Researcher: A leucine on a loop of the target, an ATP-binding protein from Streptomyces, sits beside a sheet rich in arginines. We have a minibinder aimed at that site.

The target sequence is MTMMTVLGPPRYQERYPAREEAVPRARREVARALSSWGLEPIVQAAESIVCELMNNAVAHTDTAAVRVSVTRITATRVRLVVTDSSPVRPHAQAPGDDDEHGRGLLIVDAFATCWGADRVLGGKRMWAELEVPCE

The starting binder is RYDPDLKGRDPLRYASDRNLRRALALVREAVAYAADPAVNRGLDAVDDIQEEFIYGKKTPREFLRDIARAAADLRRALDAYLARQ

Computed backbone of the complex, before any changes:
């Protein structure tokens, strides 16, 4: 094979314990992924965002693990996703319990091009997209 | 900046589907064992299917079919792990 077929977009993902001690590792791995993709200009913003999203997930009492991913969705744009997870319970989780944590998201709003939240199987997905600044 | 535009692609919109409800219960059970590599891979497969649906890469029918398949795989991984405790 003389040419590699294009794979899916570059992506880093890892599931972390929902503990404060995991936050520095996740920051470092996100920074490493972005640097390896040549996206140095957004590293500090991405580190700030992932830190806030993870701290938010860790602060909630029913999260056992946090999934972190960063995907290069275009040459100049990335998507960060933090998905919290809960331990198994005998009863269904109330879908709106996490809607009121928006106060910690001012940092995300300051750095992200756009961001949002989705309900998913097993928890809540917080996402943010970053664009490499022009000049 | 906040973009709620993904409301129409909410995986939990289909919560009345029995297979989706079973998948939800299984995911919540399995997440406690995510340190196991096979369980973790099964959880990642479910996460990936949901993301593809959220971003419009799957129809609702494809989503529900693929979730049911991924849940069956995750059930097998979890059962195998628990049998070896």
């Amino acid at each position: 094979m003389t040419m590699m077929t294009v794979l899916g977009p570059p992506r880093y993902q890892e599931r972390y314990p929902a503990r404060e001690e995991a936050v520095p590792r996740a920051r470092r791995e996100v920074a490493r992924a972005l640097s390896s993709w040549g996206l140095e200009p957004i590293v500090q913003a991405a580190e700030s965002i992932v830190c806030e999203l993870m701290n938010n997930a860790v602060a909630h009492t029913d999260t056992a693990a946090v999934r972190v991913s960063v995907t290069r969705i275009t040459a100049t744009r990335v998507r960060l996703v933090v998905t919290d997870s809960s331990p198994v319970r005998p009863h269904a989780q109330a879908p709106g319990d996490d809607d009121e944590h928006g106060r910690g998201l001012l940092i995300v709003d300051a750095f992200a091009t756009c961001w949002g939240a989705d309900r998913v199987l097993g928890g809540k997905r917080m996402w943010a997209e970053l664009e490499v600044p022009c000049e | 900046r906040y973009d709620p535009d993904l409301k129409g692609r909410d995986p939990l919109r289909y919560a009345s589907d029995r297979n989706l409800r079973r998948a939800l219960a299984l995911v919540r059970e399995a997440v406690a064992y995510a340190a196991d590599p096979a369980v973790n891979r099964g959880l990642d497969a479910v996460d990936d299917i949901q993301e593809e649906f959220i971003y419009g890469k799957k129809t609702p029918r494809e989503f529900l079919r693929d979730i049911a398949r991924a849940a069956a795989d995750l059930r097998r991984a979890l059962d195998a792990y628990l049998a070896r405790q």

Modeller: Every structure here, and every gain, loss or tie, is a computed estimate rather than a measurement. Initially, the binder's second, third and fourth helices surround that leucine, Leu121, while acidic residues on the third face the target's Arg11, Arg15, Arg67 and Arg125.

Researcher: The opening round changes the binder's arginine 1 to valine, tyrosine 2 to phenylalanine and alanine 23 to serine. Does it hold on as well?

Modeller: No, it is predicted to hold less well. Val1 loses the arginine's hydrogen bonds to the target backbone at Asp109, Ala110 and Ala112, which may be the cost, though it gains one with Thr113. Phe2 keeps the tyrosine's contacts, and Ser23 gives up a faint touch on target Leu121.

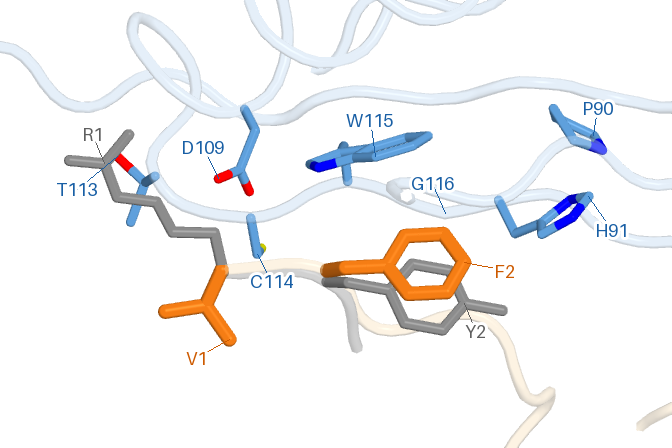
Arginine 1 to valine and tyrosine 2 to phenylalanine near Asp109 and Trp115, with old side chains gray, new ones orange and target residues blue. In every panel, a dashed line is a polar contact in that particular model; the text follows the consensus of the predictions, so the two can differ.

Researcher: Are lysine 7 to tyrosine, leucine 24 to serine and tyrosine 81 to phenylalanine tolerated?

Modeller: Yes, and predicted affinity improves, making this the current lead. Unlike the lysine, Tyr7 reaches the target, lying against Trp127 and hydrogen bonding to Glu129. Ser24 keeps the contact with target Leu121 and adds a hydrogen bond to Gly122's backbone, while binder Val27 and Arg28 settle against that glycine. A small polar residue plausibly lets the loop come closer, though Tyr7 may share the credit. Position 81 stays off the interface.

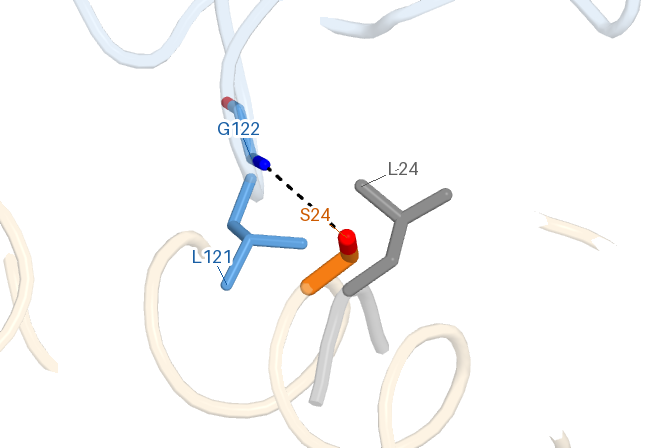
Leucine 24 to serine beside target Leu121 and Gly122.

Researcher: Would aspartate 10 to asparagine, glutamine 50 to arginine and glutamate 51 to phenylalanine disrupt binding?

Modeller: Yes, severely in the prediction, and the pose shifts. Asn10 loses a salt bridge to target Arg119, and Phe51 trades those to Arg11 and Arg125 for packing around Val81. Arg50 pairs with target Asp118, but loses the hydrogen bond to Leu121's backbone and brings positive charge near Arg125.

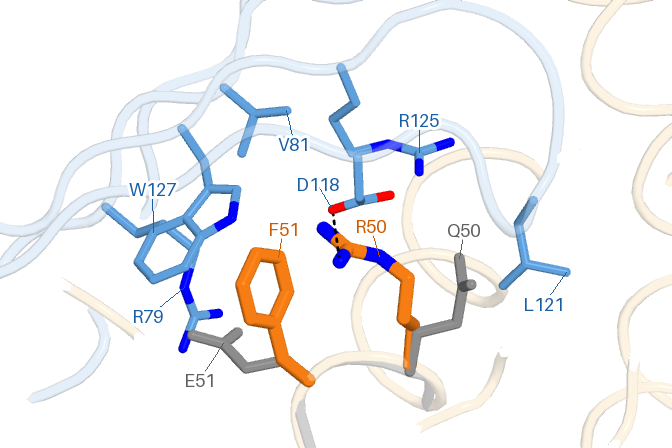
Glutamine 50 to arginine and glutamate 51 to phenylalanine near target Asp118 and Arg125, with the old binder laid onto the new pose.

Researcher: How would you characterise valine 31 to leucine with tyrosine 55 to asparagine?

Modeller: Predicted binding is impaired. Leu31 keeps target Ser85 but loses Ala65. Tyr55 both packs against and hydrogen bonds to the target's Arg79 and Arg125, whereas asparagine only grazes them, probably being too short.

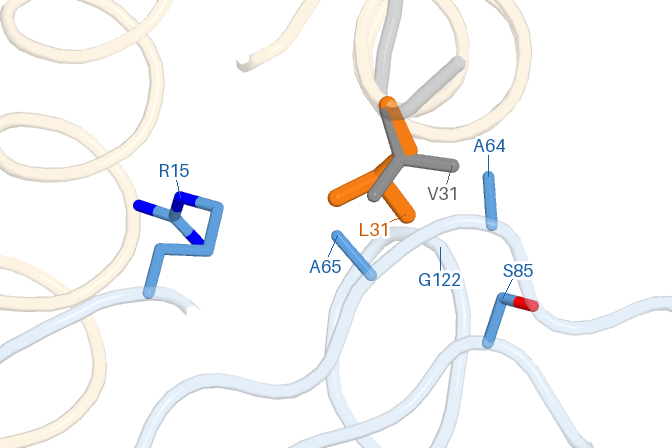
Valine 31 to leucine near target Ala65 and Ser85.

Researcher: Tighter or looser after aspartate 3 to asparagine, valine 27 to isoleucine and isoleucine 54 to threonine?

Modeller: Looser, by the prediction. Asn3 keeps its backbone bond to target Trp115, and Ile27 adds contact with Leu121. Thr54 leaves target Asp118 and hydrogen bonds to Arg125, which loses binder Glu51 and Tyr55. The new bond may displace better ones.

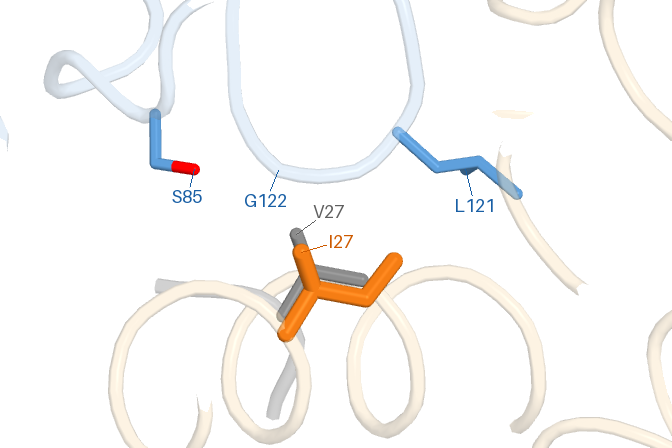
Valine 27 to isoleucine beside target Leu121 and Gly122.

Researcher: Do aspartate 17 to glutamate and leucine 20 to phenylalanine strengthen the hold?

Modeller: No, predicted binding stays roughly where it was, so neither is kept. Position 17 remains clear of the target, and Phe20 simply takes over the leucine's contact with Leu121.

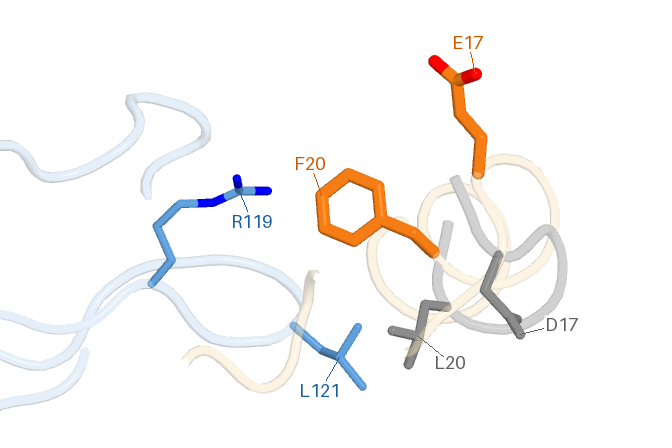
Leucine 20 to phenylalanine and aspartate 17 to glutamate, with target Arg119 and Leu121.

Researcher: With tyrosine 7 to leucine, asparagine 40 to glycine and glutamate 51 to tyrosine, does it hold on as well?

Modeller: No, the modelled hold is far weaker. Leu7 loses the target's Trp127 and Glu129, and Gly40 loses the hydrogen bond to Arg15. Tyr51 hydrogen bonds to target Arg79, but a neutral ring cannot replace the salt bridges to Arg11 and Arg125.

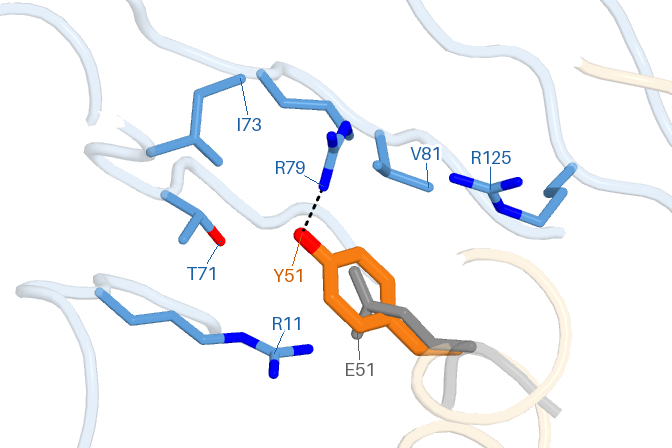
Glutamate 51 to tyrosine among target Arg11, Arg79 and Arg125.

Researcher: Is glutamine 50 to arginine with glutamate 51 to tryptophan tolerated?

Modeller: No, predicted affinity falls sharply, and no reliable pose emerges. I can only infer that losing an acid and adding a base suits this positive surface poorly.

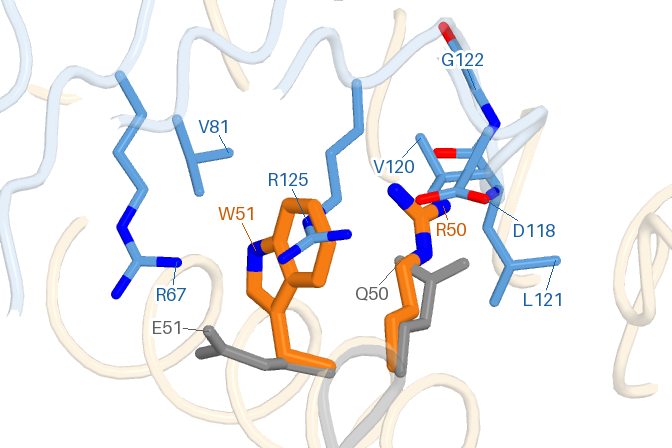
Glutamine 50 to arginine and glutamate 51 to tryptophan, laid onto the earlier pose near target Leu121 and Arg125.

Researcher: Would arginine 28 to tyrosine with aspartate 48 to arginine disrupt binding?

Modeller: Yes, predicted binding suffers. Tyr28 moves from the target's Gly122 to Ser85, Ser86 and Pro87. Arg48 forfeits a salt bridge to target Arg67 and lies against Arg11, so repulsion is a likely contributor.

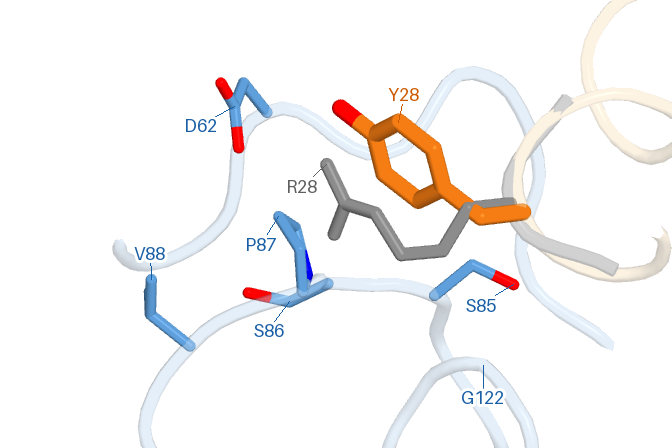
Arginine 28 to tyrosine near target Ser85, Pro87 and Gly122.

Researcher: What is the outcome of serine 24 to tyrosine with isoleucine 54 to asparagine?

Modeller: Heavily impaired binding is predicted. Tyr24 touches the target loop without serine's hydrogen bond, and binder Val27 loses Gly122, suggesting crowding. Like threonine earlier, Asn54 hydrogen bonds to target Arg125 while binder Glu51 loses its salt bridge there.

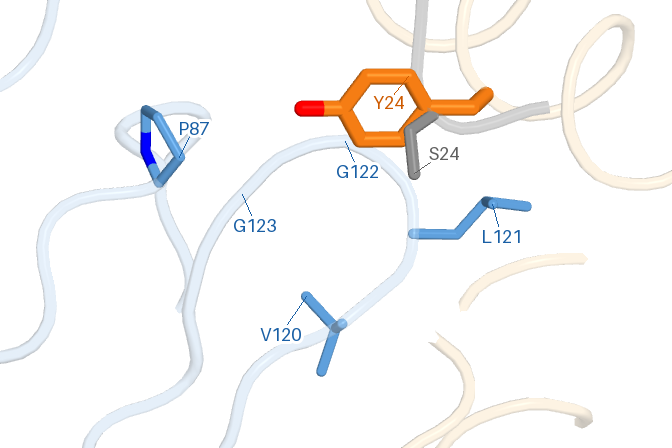
Serine 24 to tyrosine against target Leu121 and Gly122.

Researcher: Tighter or looser with serine 24 to valine and glutamine 50 to valine?

Modeller: Much looser, as modelled. Both valines still touch target Leu121, but neither side chain can hydrogen bond to the loop's backbone as its predecessor does. Packing alone seems insufficient here.

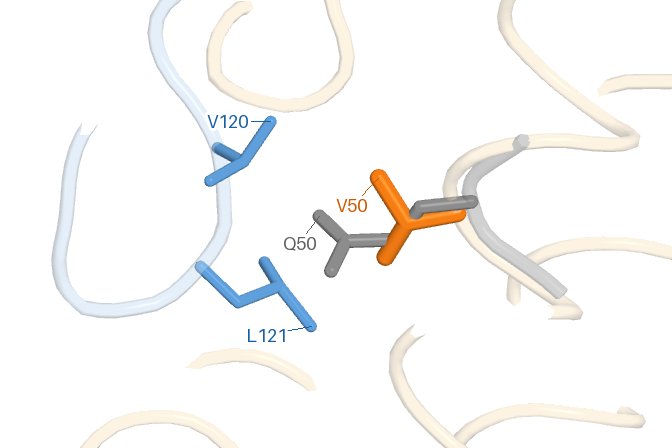
Glutamine 50 to valine beside target Val120 and Leu121.

Researcher: Do arginine 9 to threonine, valine 31 to tryptophan and tyrosine 55 to tryptophan strengthen binding?

Modeller: No, it is expected to get far weaker, even though Trp31 spreads onto the target's Val66, Thr83 and Asp84. Trp55 still rests against target Arg79, but loses Arg125 and the tyrosine's hydrogen bonds, which may outweigh the added surface. Position 9 has no lasting contact either way.

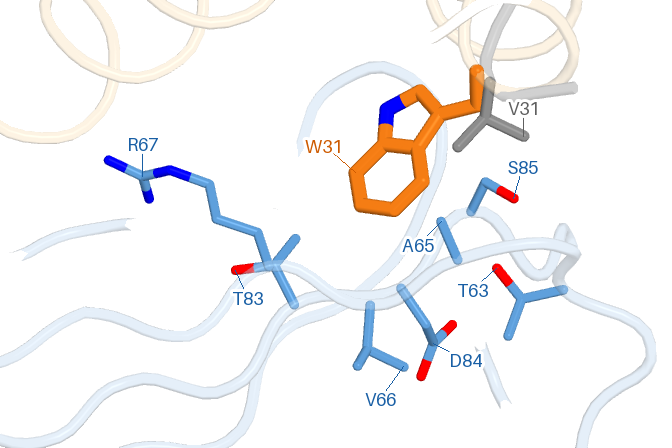
Valine 31 to tryptophan near target Ala65, Thr83 and Ser85.

Researcher: After tyrosine 2 to serine, aspartate 47 to serine and glutamine 50 to valine, does it still hold on?

Modeller: Far less well, the prediction says, with no trustworthy placement. In the current lead, Tyr2 lies against target Trp115, Asp47 bridges Arg15 and Arg67, and Gln50 grips the Leu121 backbone. Any of these losses could matter.

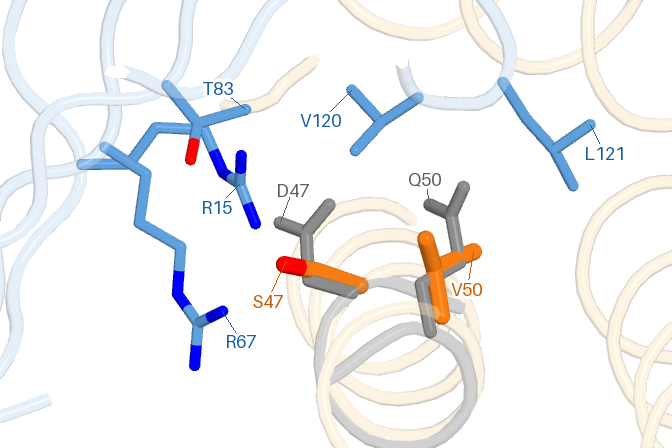
Aspartate 47 to serine and glutamine 50 to valine, laid onto the earlier pose near target Arg15, Arg67 and Leu121.

Researcher: Are leucine 6 to phenylalanine and leucine 20 to tyrosine tolerated?

Modeller: No, some predicted affinity is lost. Phe6 keeps target Trp127 and adds Cys114, while Tyr20 keeps Leu121 and adds a hydrogen bond to its backbone. These contacts don't explain the decline.

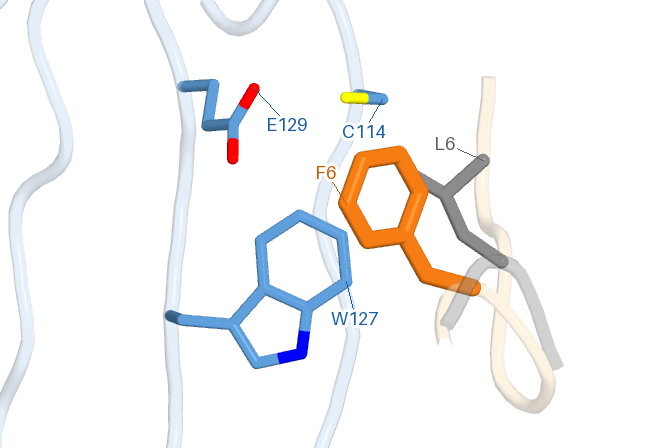
Leucine 6 to phenylalanine near target Cys114 and Trp127.

Researcher: Would arginine 28 to phenylalanine with alanine 34 to glutamate disrupt binding?

Modeller: Yes, a major disruption is predicted. Phe28 loses steady contact with the target, and binder Ser24 lets go of Leu121 and Gly122. Glu34, replacing an alanine that brushes target Arg15, meets Ala65 as binder Val31 loses it. The second helix apparently sits less snugly.

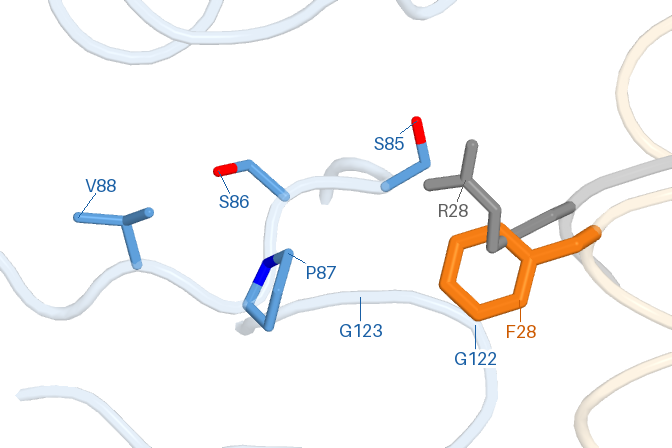
Arginine 28 to phenylalanine near target Pro87 and Gly122.

Researcher: How do you characterise leucine 43 to aspartate, glutamine 50 to leucine and isoleucine 67 to leucine?

Modeller: Predicted binding is greatly impaired, and the pose is too uncertain to read. In the current lead, Leu43 rests against target Arg15, while Gln50 and Ile67 flank Leu121. Losing the glutamine's hydrogen bond is one possible cause.

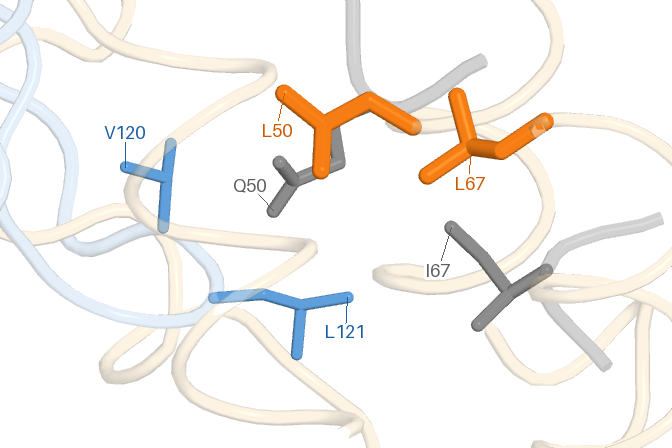
Glutamine 50 to leucine and isoleucine 67 to leucine, laid onto the earlier pose by target Val120 and Leu121.

Researcher: Tighter or looser after arginine 13 to proline and leucine 20 to phenylalanine?

Modeller: Tighter in the prediction, so this becomes the current lead. Phe20 extends from target Leu121 to Arg119 and Val120. Binder Arg9 gains a salt bridge to Asp118 and a backbone bond to Arg119, while the binder's tip releases its backbone bonds to Trp115. Position 13 stays off the target before and after, but since Phe20 brought no gain earlier, proline may help by reshaping the binder's loop.

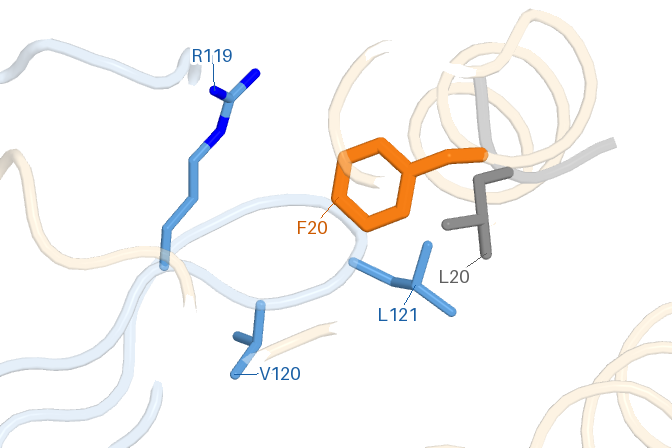
Leucine 20 to phenylalanine against target Arg119, Val120 and Leu121.

Researcher: Do aspartate 48 to tryptophan and glutamine 50 to tryptophan strengthen the hold?

Modeller: No, computed binding is far weaker, with no dependable pose. Bulky rings replace an acid paired with target Arg11 and Arg67 and the glutamine bonded to Leu121, probably spoiling both charge and fit.

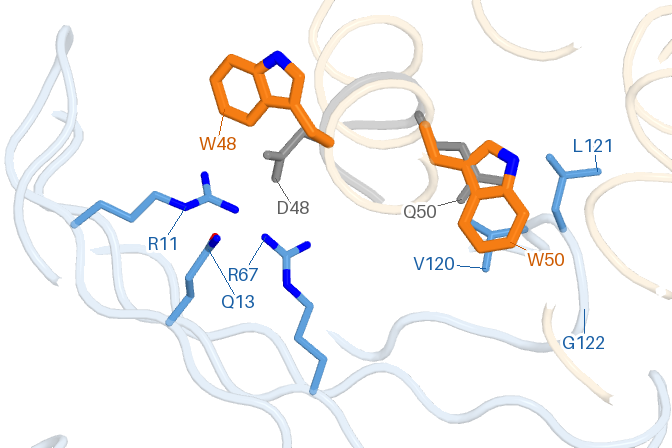
Aspartate 48 to tryptophan and glutamine 50 to tryptophan, laid onto the earlier pose near target Arg11, Arg67 and Leu121.

Researcher: Which design comes out best?

Modeller: The one carrying Tyr7, Pro13, Phe20, Ser24 and Phe81, predicted to bind far better than the start, with a confidently modelled interface. Its Tyr7 now lies against the target's Ala92 and Lys124.

Its sequence is RYDPDLYGRDPLPYASDRNFRRASALVREAVAYAADPAVNRGLDAVDDIQEEFIYGKKTPREFLRDIARAAADLRRALDAFLARQ

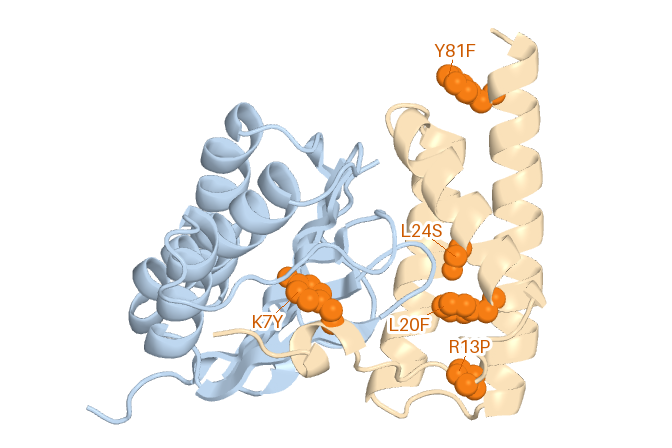
The final complex, with the target pale blue, the binder pale orange and side chains differing from the start as orange spheres.

Researcher: So what does this target want from a binder?

Modeller: The predictions favor enclosing its Leu121 loop with hydrophobic binder residues, Phe20, Val27 and Ile67, while Ser24 and Gln50 hydrogen bond to the loop's backbone. They favor acids at binder positions 44, 47, 48 and 51 facing the target's arginines, Tyr55 against Arg79 and Arg125, and Arg9 and Asp10 pairing with target Asp118 and Arg119.

They disfavor bulky or basic replacements for those acids, larger residues at 24 and 31, aromatics at 28 and small polar residues at 54. Every variant replacing Gln50 or Glu51 fares far worse, although the substitutions always come in groups, so individual roles remain inferences.